Mutating a minibinder against Pseudomonas TonB

Our target is the energy transducer TonB from Pseudomonas.

Here is its sequence, which may cover just one domain: MVALDQQAPVYPRDARQAKIEGYVVLELAIRPDGTVASAKVLESKPRKLFDEAAISAVKRWKFQPRMVNGAAVEQRAKQTVRFDLK

And here is the starting minibinder: MSEEERDEAERDRLTKDIVRTAGRIMAKGPSPEVERLIKEWIEVDGEPIESPEKLREINRRMREVLARVEAEAAKQQ

The two are predicted to dock like this:
């Protein structure tokens, strides 16, 4: 599963100031047209801190449509969004 | 509200306070004490059944650092 355009998440200000890094693992429901229908947090570290930023980011992404017998289909994918400071 | 729901709400509130307070301190400059407290918080955060007690202690220590930093800043003015 490959996103066609992975716009960066908005780093939460307090986390950036405190130099806190982390990640969010999301289960995505992807429409046949490659847009994200929903995102569910499967795991995050630290818990909840980056969740909203990660969800907002992936909802702006577009994914390559999956074709089955010539028709685009719905997809589910696991996506990790990392929050790193250089 | 169940005890677990109250604990979860308290953990959420404490986490927001810890991160905000740490950010306020670190915005004024590096703090090894805050960096250690952040590491302690991340370890506790990874414990799924932990009561809020450890987070309360980390929050208290973080706020004590903030008070010290703000008092020192007030002396500079």
């Amino acid at each position: 599963m490959v996103a066609l355009d992975q716009q960066a998440p908005v780093y939460p200000r307090d986390a950036r100031q405190a130099k806190i890094e982390g990640y969010v693992v999301l289960e995505l429901a992807i429409r046949p047209d490659g847009t994200v229908a929903s995102a569910k947090v499967l795991e995050s570290k630290p818990r909840k801190l980056f969740d909203e930023a990660a969800i907002s980011a992936v909802k702006r992404w577009k994914f390559q449509p999956r074709m089955v017998n010539g028709a685009a289909v719905e997809q589910r994918a696991k996506q990790t969004v990392r929050f790193d400071l250089k | 509200m169940s005890e677990e729901e109250r604990d979860e709400a308290e953990r959420d509130r404490l986490t927001k306070d810890i991160v905000r307070t740490a950010g306020r301190i670190m915005a004024k400059g590096p703090s090894p004490e805050v960096e250690r407290l952040i590491k302690e918080w991340i370890e506790v955060d990874g414990e799924p059944i932990e009561s809020p007690e450890k987070l309360r202690e980390i929050n208290r220590r973080m706020r004590e650092v903030l008070a010290r930093v703000e008092a020192e800043a007030a002396k500079q003015q």

All the structures and binding effects we discuss are computed predictions, not experimental measurements.

Our first candidate is D12N+M26V+I42G, and the predicted verdict is destabilizing for binding. Binder N12 still lies against target K48 but lacks the charge for D12's salt bridge. V26 keeps methionine's contacts with target A18 and K19, while G42 loses a faint touch on target P46. Salt bridges from binder E8 and D45 also vanish, so lost charge pairing may be the cost.

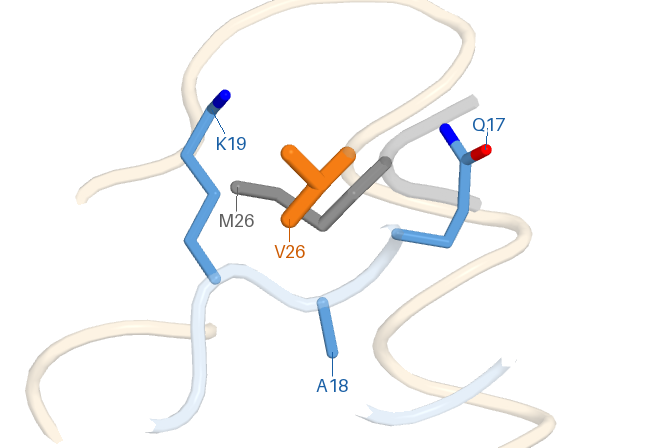
M26V is shown with the old side chain gray, the new one orange, and target Q17, A18 and K19 blue. Here and below, any dashes link polar atoms that lie close in one sampled model; only those that persist from model to model count as bonds in the text.

When R20K+D45W is introduced into the starting design, predicted binding declines. Binder D45 rests on target P46 and R47, pairing with the arginine's charge and hydrogen-bonding to its backbone. Tryptophan keeps only the packing against that arginine, and binder K20 merely grazes target D14, where R20 made fuller contact.

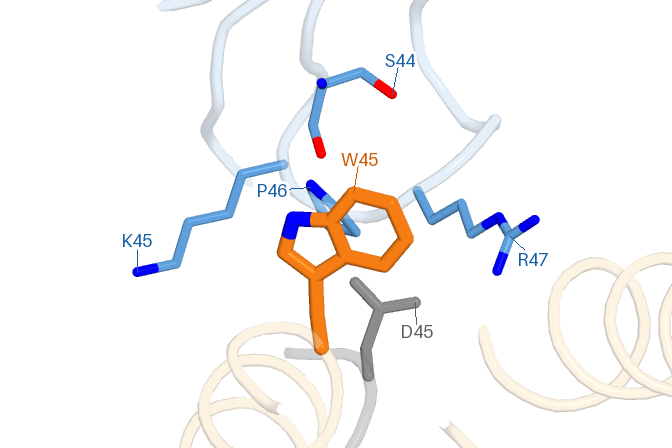
D45W appears beside target K45, P46 and R47.

Carrying G46E, the binder is expected to attach more firmly. Glycine has no steady contact here in helix 2, and glutamate only brushes target K45. The benefit may be indirect: although binder D45 loses its salt bridge to target R47, binder E50 forms one, and binder P48 adds a backbone hydrogen bond to the same arginine. We keep G46E.

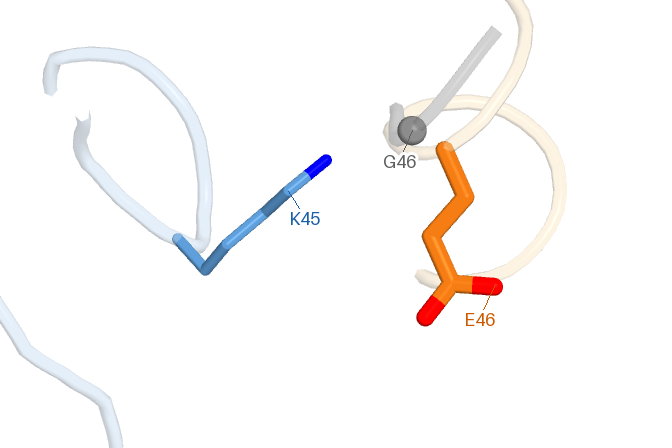
G46E is drawn with target K45.

The R20L+A27V+D45A mutant should bind far less avidly than the best design so far. Binder L20 adds contact with target L49, and V27 with target A18 and K19, but A45 gives up the hydrogen bonds to target R47. The binder shifts, and its V19 leaves target D14 and L49. The new hydrophobic contacts apparently cannot compensate.

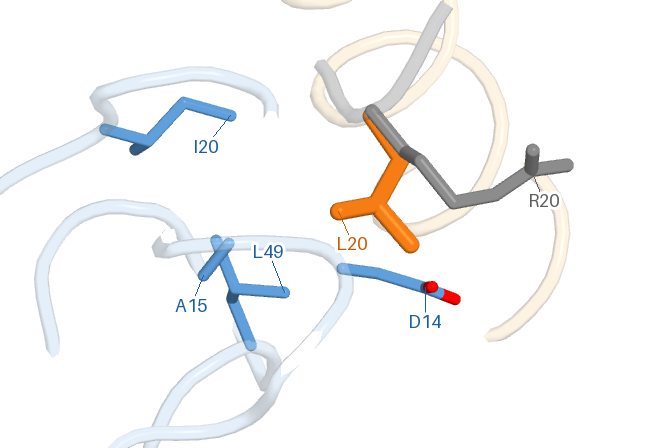
R20L is shown near target D14 and L49, with the old binder laid onto the new pose.

Predicted affinity after R20K+W41F+D45Q is about unchanged. Binder K20 still meets target D14, but F41 only skims target I20, and Q45 loses aspartate's hydrogen bonds to target R47. New salt bridges to that arginine from binder E8 and D12 may offset this. We leave these mutations behind.

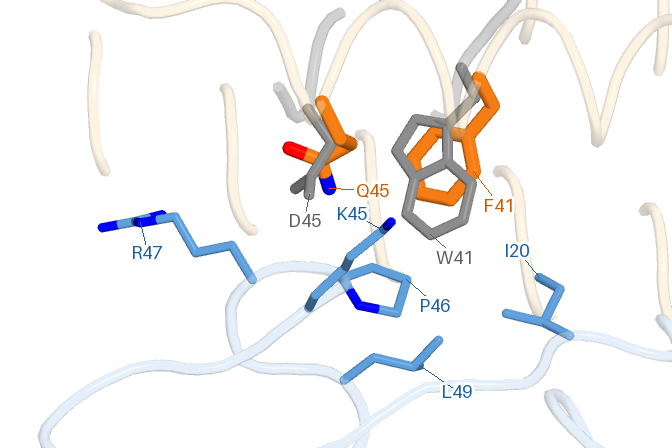
D45Q and W41F appear with target I20, P46 and R47.

For candidate D45R+E47W+P48E, the computed verdict is strongly destabilizing for binding. The original residues, in helix 2 and the following loop, hydrogen-bond to target R47, whereas their replacements make no lasting target contact. Putting a positive charge near that arginine is one plausible cause.

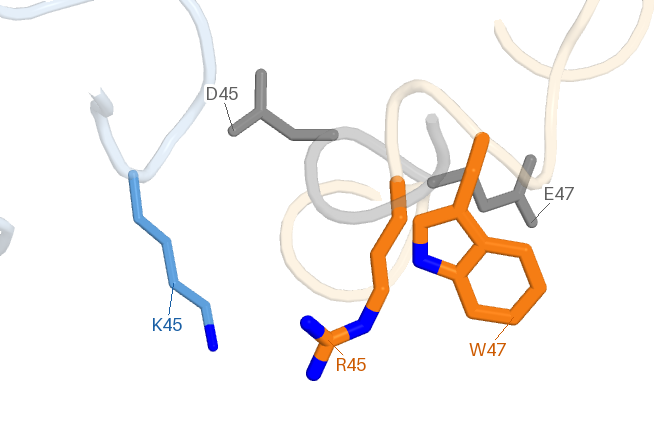
D45R and E47W are shown with target K45, the old binder superimposed on the new pose.

When R20Q+G23R goes into the best design so far, predicted binding declines sharply. Beforehand, binder R20 leans on target D14, and G23 lies just against target D14, Q17 and A18. The mutant cannot be placed reliably, so we can only suspect that arginine is too bulky for glycine's spot.

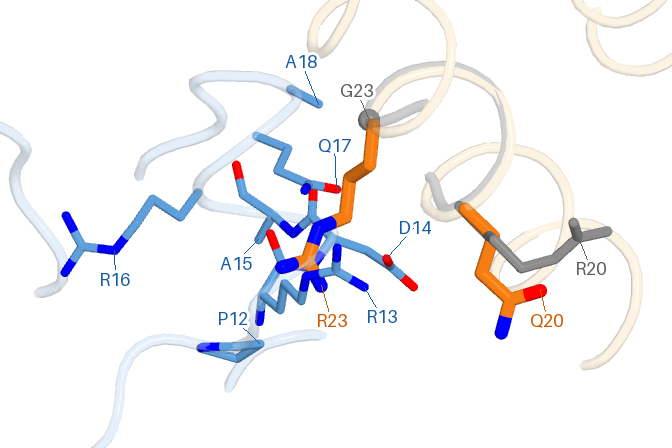
R20Q+G23R is laid onto the earlier pose, beside target D14, Q17 and A18.

With W41F+I42L, the binder should attach more firmly. In helix 2, F41 retains tryptophan's packing against target P46 but not I20, while L42 lightly touches both, where isoleucine had no steady contact. Binder V19 also gains target A15. The pair may fit this nonpolar patch better, though we cannot credit either alone. Both carry forward.

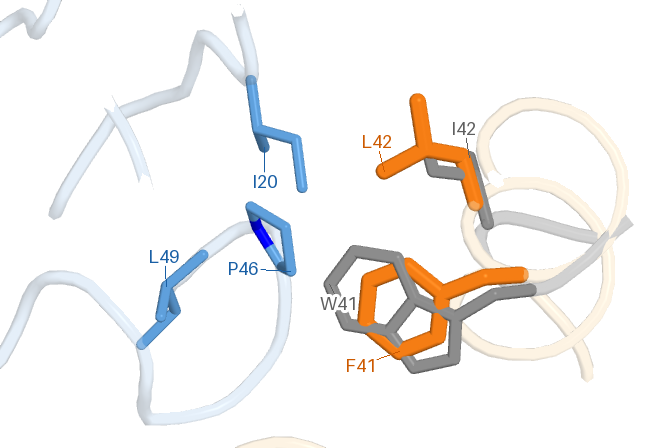
W41F+I42L is drawn with target I20, P46 and L49.

The I49V mutant should bind about as well as the best design so far. Shortening this binder loop residue removes only a glancing contact with target R47, which seems to matter little. We stay with isoleucine.

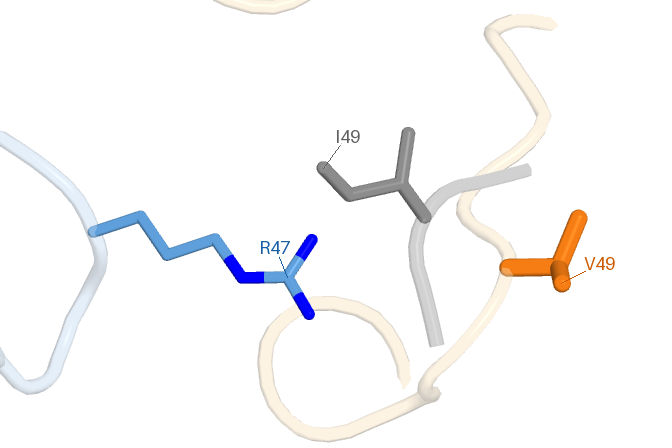
I49V appears with target R47.

Predicted affinity after E35K is greatly reduced. Binder E35, in helix 2, has no regular target partner, and the mutant has no dependable docking position, so contacts don't explain this. Reversing the charge might be unfavorable near a site rich in lysine and arginine.

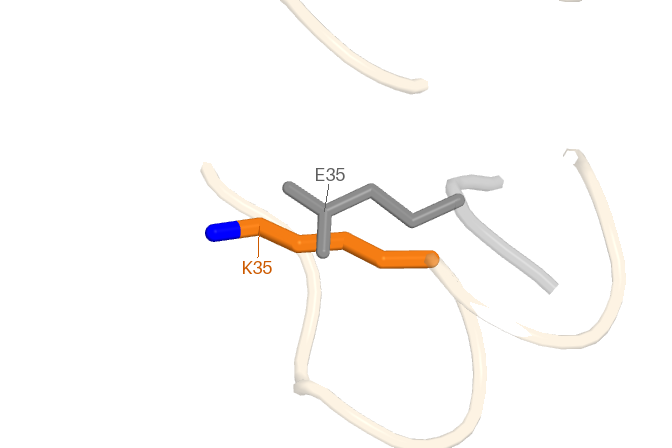
E35K is shown with no target residue close enough to draw.

Our next candidate is K39R, and the modelled verdict is strongly destabilizing for binding. This helix 2 lysine makes no steady target contact, and arginine preserves its charge, yet the binder's placement becomes uncertain. The contacts offer no explanation.

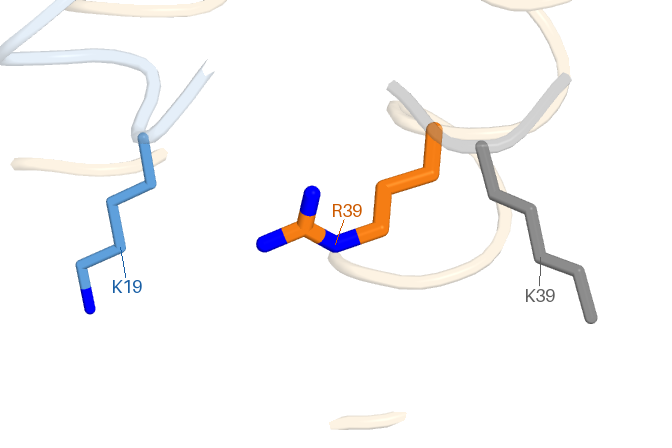
K39R is drawn with target K19.

When we introduce V44A+E46Q, predicted binding holds roughly steady. Binder position 44 stays off the target either way. Binder E46 by now forms a salt bridge with target K45, and glutamine keeps the packing without the charge, suggesting that this bridge is dispensable. Neither mutation is kept.

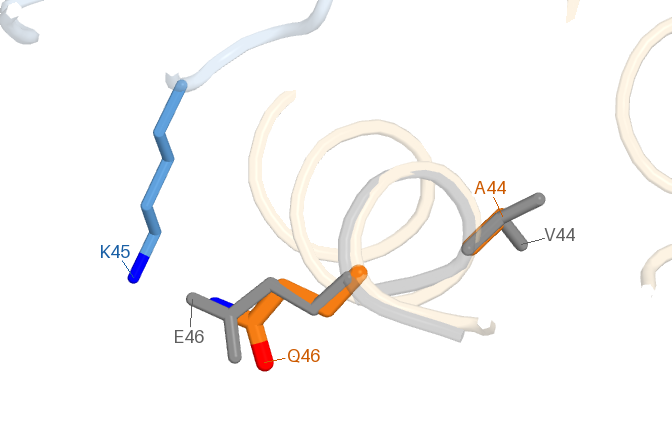
V44A+E46Q appears with target K45.

Carrying V19N+G23Q+V44E, the binder is expected to attach far less firmly. Binder V19 nestles among target D14, A15, I20 and L49, with G23 one helical turn away and V44 out of contact. No trustworthy complex emerges for the mutant. Polarity at 19 or crowding at 23 could be responsible.

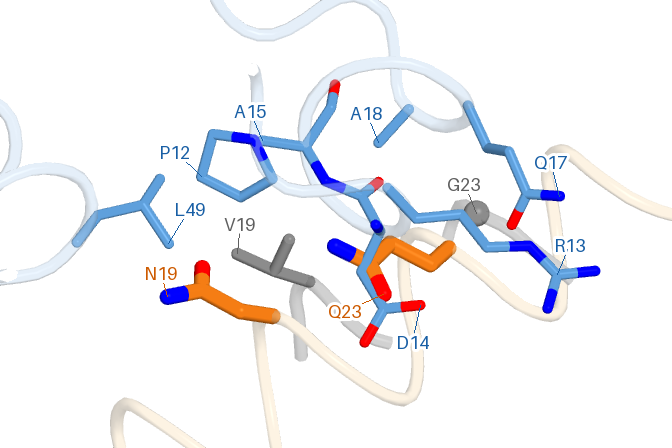
V19N and G23Q are laid onto the earlier pose, near target D14, A15, A18 and L49.

The G23P+M26Y mutant should bind much less avidly than the best design so far. Binder P23 presses on target Q17 and A18, which glycine only grazed, and Y26 keeps methionine's partners, target A18 and K19. But binder E8 loses its salt bridge to target K48, D12 its packing there, and V19 its contact with target A15. Proline may be distorting helix 1.

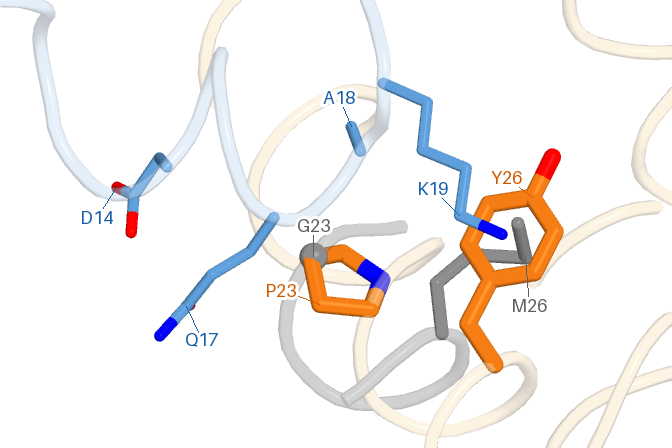
G23P+M26Y is shown against target D14, Q17, A18 and K19.

Computed affinity after D12Y+A27R+F41H is greatly reduced, and no reliable bound arrangement is found. Tyrosine cannot reproduce binder D12's salt bridge to target K48, arginine adds bulk where A27 skims target Q17, and histidine is more polar than the phenylalanine resting on target P46. Any of these could contribute.

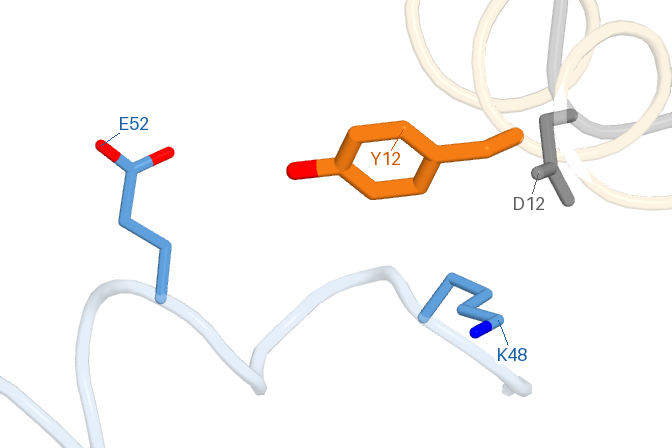
D12Y is drawn with target K48 and E52.

For candidate V19H, the predicted verdict is strongly destabilizing for binding. Here binder V19 changes alone, and that is enough to leave the complex without a convincing structure. A larger, polar ring probably fits poorly where valine sits among target D14, A15, I20 and L49.

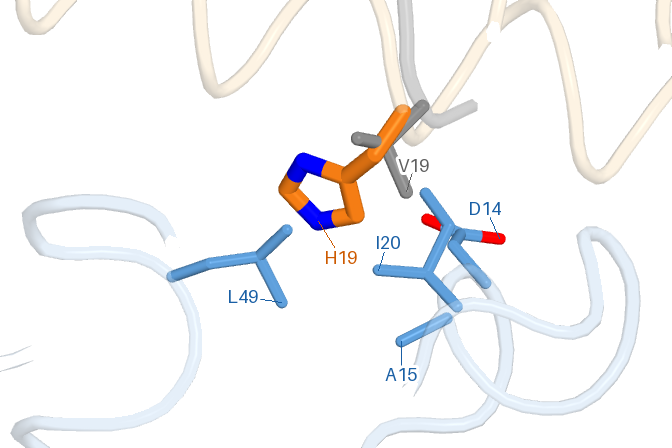
V19H appears among target D14, A15, I20 and L49.

When I25V+I49V+E64A enters the best design so far, predicted binding improves. These binder positions lie in helix 1, a loop and helix 3, and their only contact, I49's light touch on target R47, disappears. Binder E8 switches its salt bridge from target K48 to R47, and binder R11 packs against that arginine despite their like charges, while binder D45 loosens its hold on it. This doesn't clearly explain the gain, and I49V alone was neutral. We keep all three.

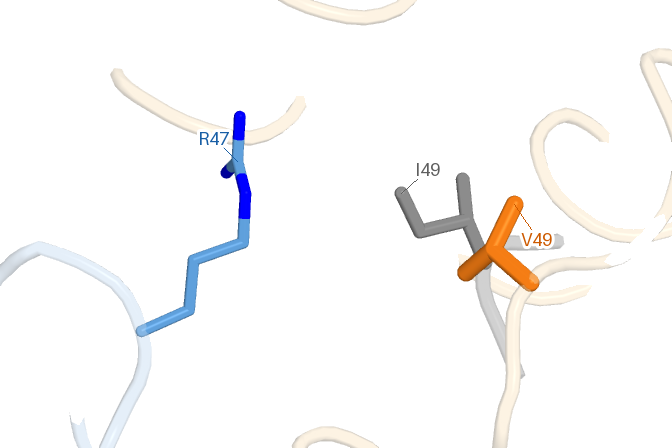
I49V is shown beside target R47.

With V19T+G23Y, the binder should attach far less firmly. Binder T19 retains only target D14, losing valine's nonpolar partners, while Y23 spreads over target R13, D14 and Q17. Binder E35 gains a salt bridge to target K19, but binder R20 and I38 come off target D14 and A18, respectively. Tyrosine may be wedging the surfaces apart.

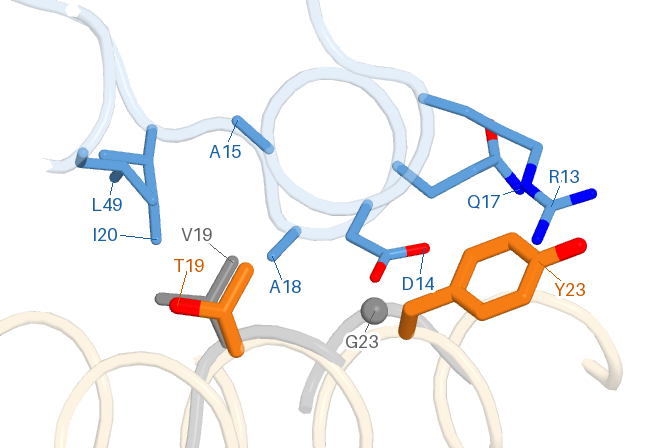
V19T+G23Y is drawn with target R13, D14, Q17, I20 and L49.

Our best design overall therefore carries I25V+W41F+I42L+G46E+I49V+E64A. It is predicted to bind far better than the starting design, and its interface is modelled with confidence.

Here is its sequence: MSEEERDEAERDRLTKDIVRTAGRVMAKGPSPEVERLIKEFLEVDEEPVESPEKLREINRRMRAVLARVEAEAAKQQ

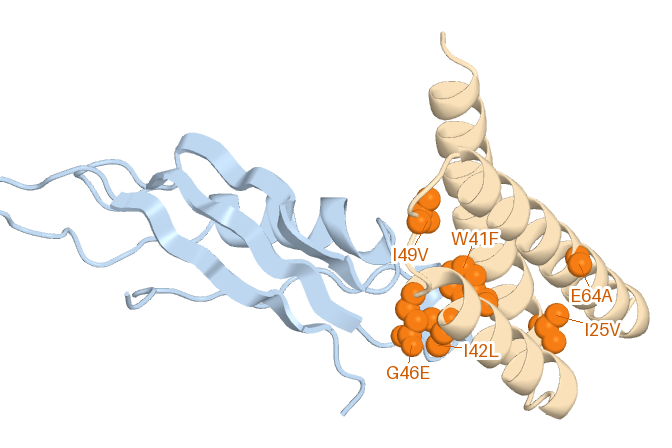
The final complex has the target pale blue, the binder pale orange, and side chains that differ from the start as orange spheres.

So what does this target want? The predictions favor a hydrophobic center, with a compact valine at binder position 19 against target A15, I20 and L49, and binder M26 and I38 around target A18. They favor binder F41 and L42 together on target P46, and glycine at binder position 23, although its replacements always came with other mutations.

Around that center, they favor acidic side chains facing the target's basic loop: binder E8 and D12 toward target R47 and K48, and binder D45 hydrogen-bonding to the backbone of target R47. Glutamine at binder position 45 is tolerated in one combination, and either glutamate or glutamine seems to serve at 46, beside target K45.

The predictions argue against polar or bulky residues at binder position 19, large side chains or proline at 23, and combinations that remove the acid at 12 or put alanine, tryptophan or arginine at 45. They also disfavor E35K and K39R, a reminder that a residue without steady target contact is not necessarily free to change.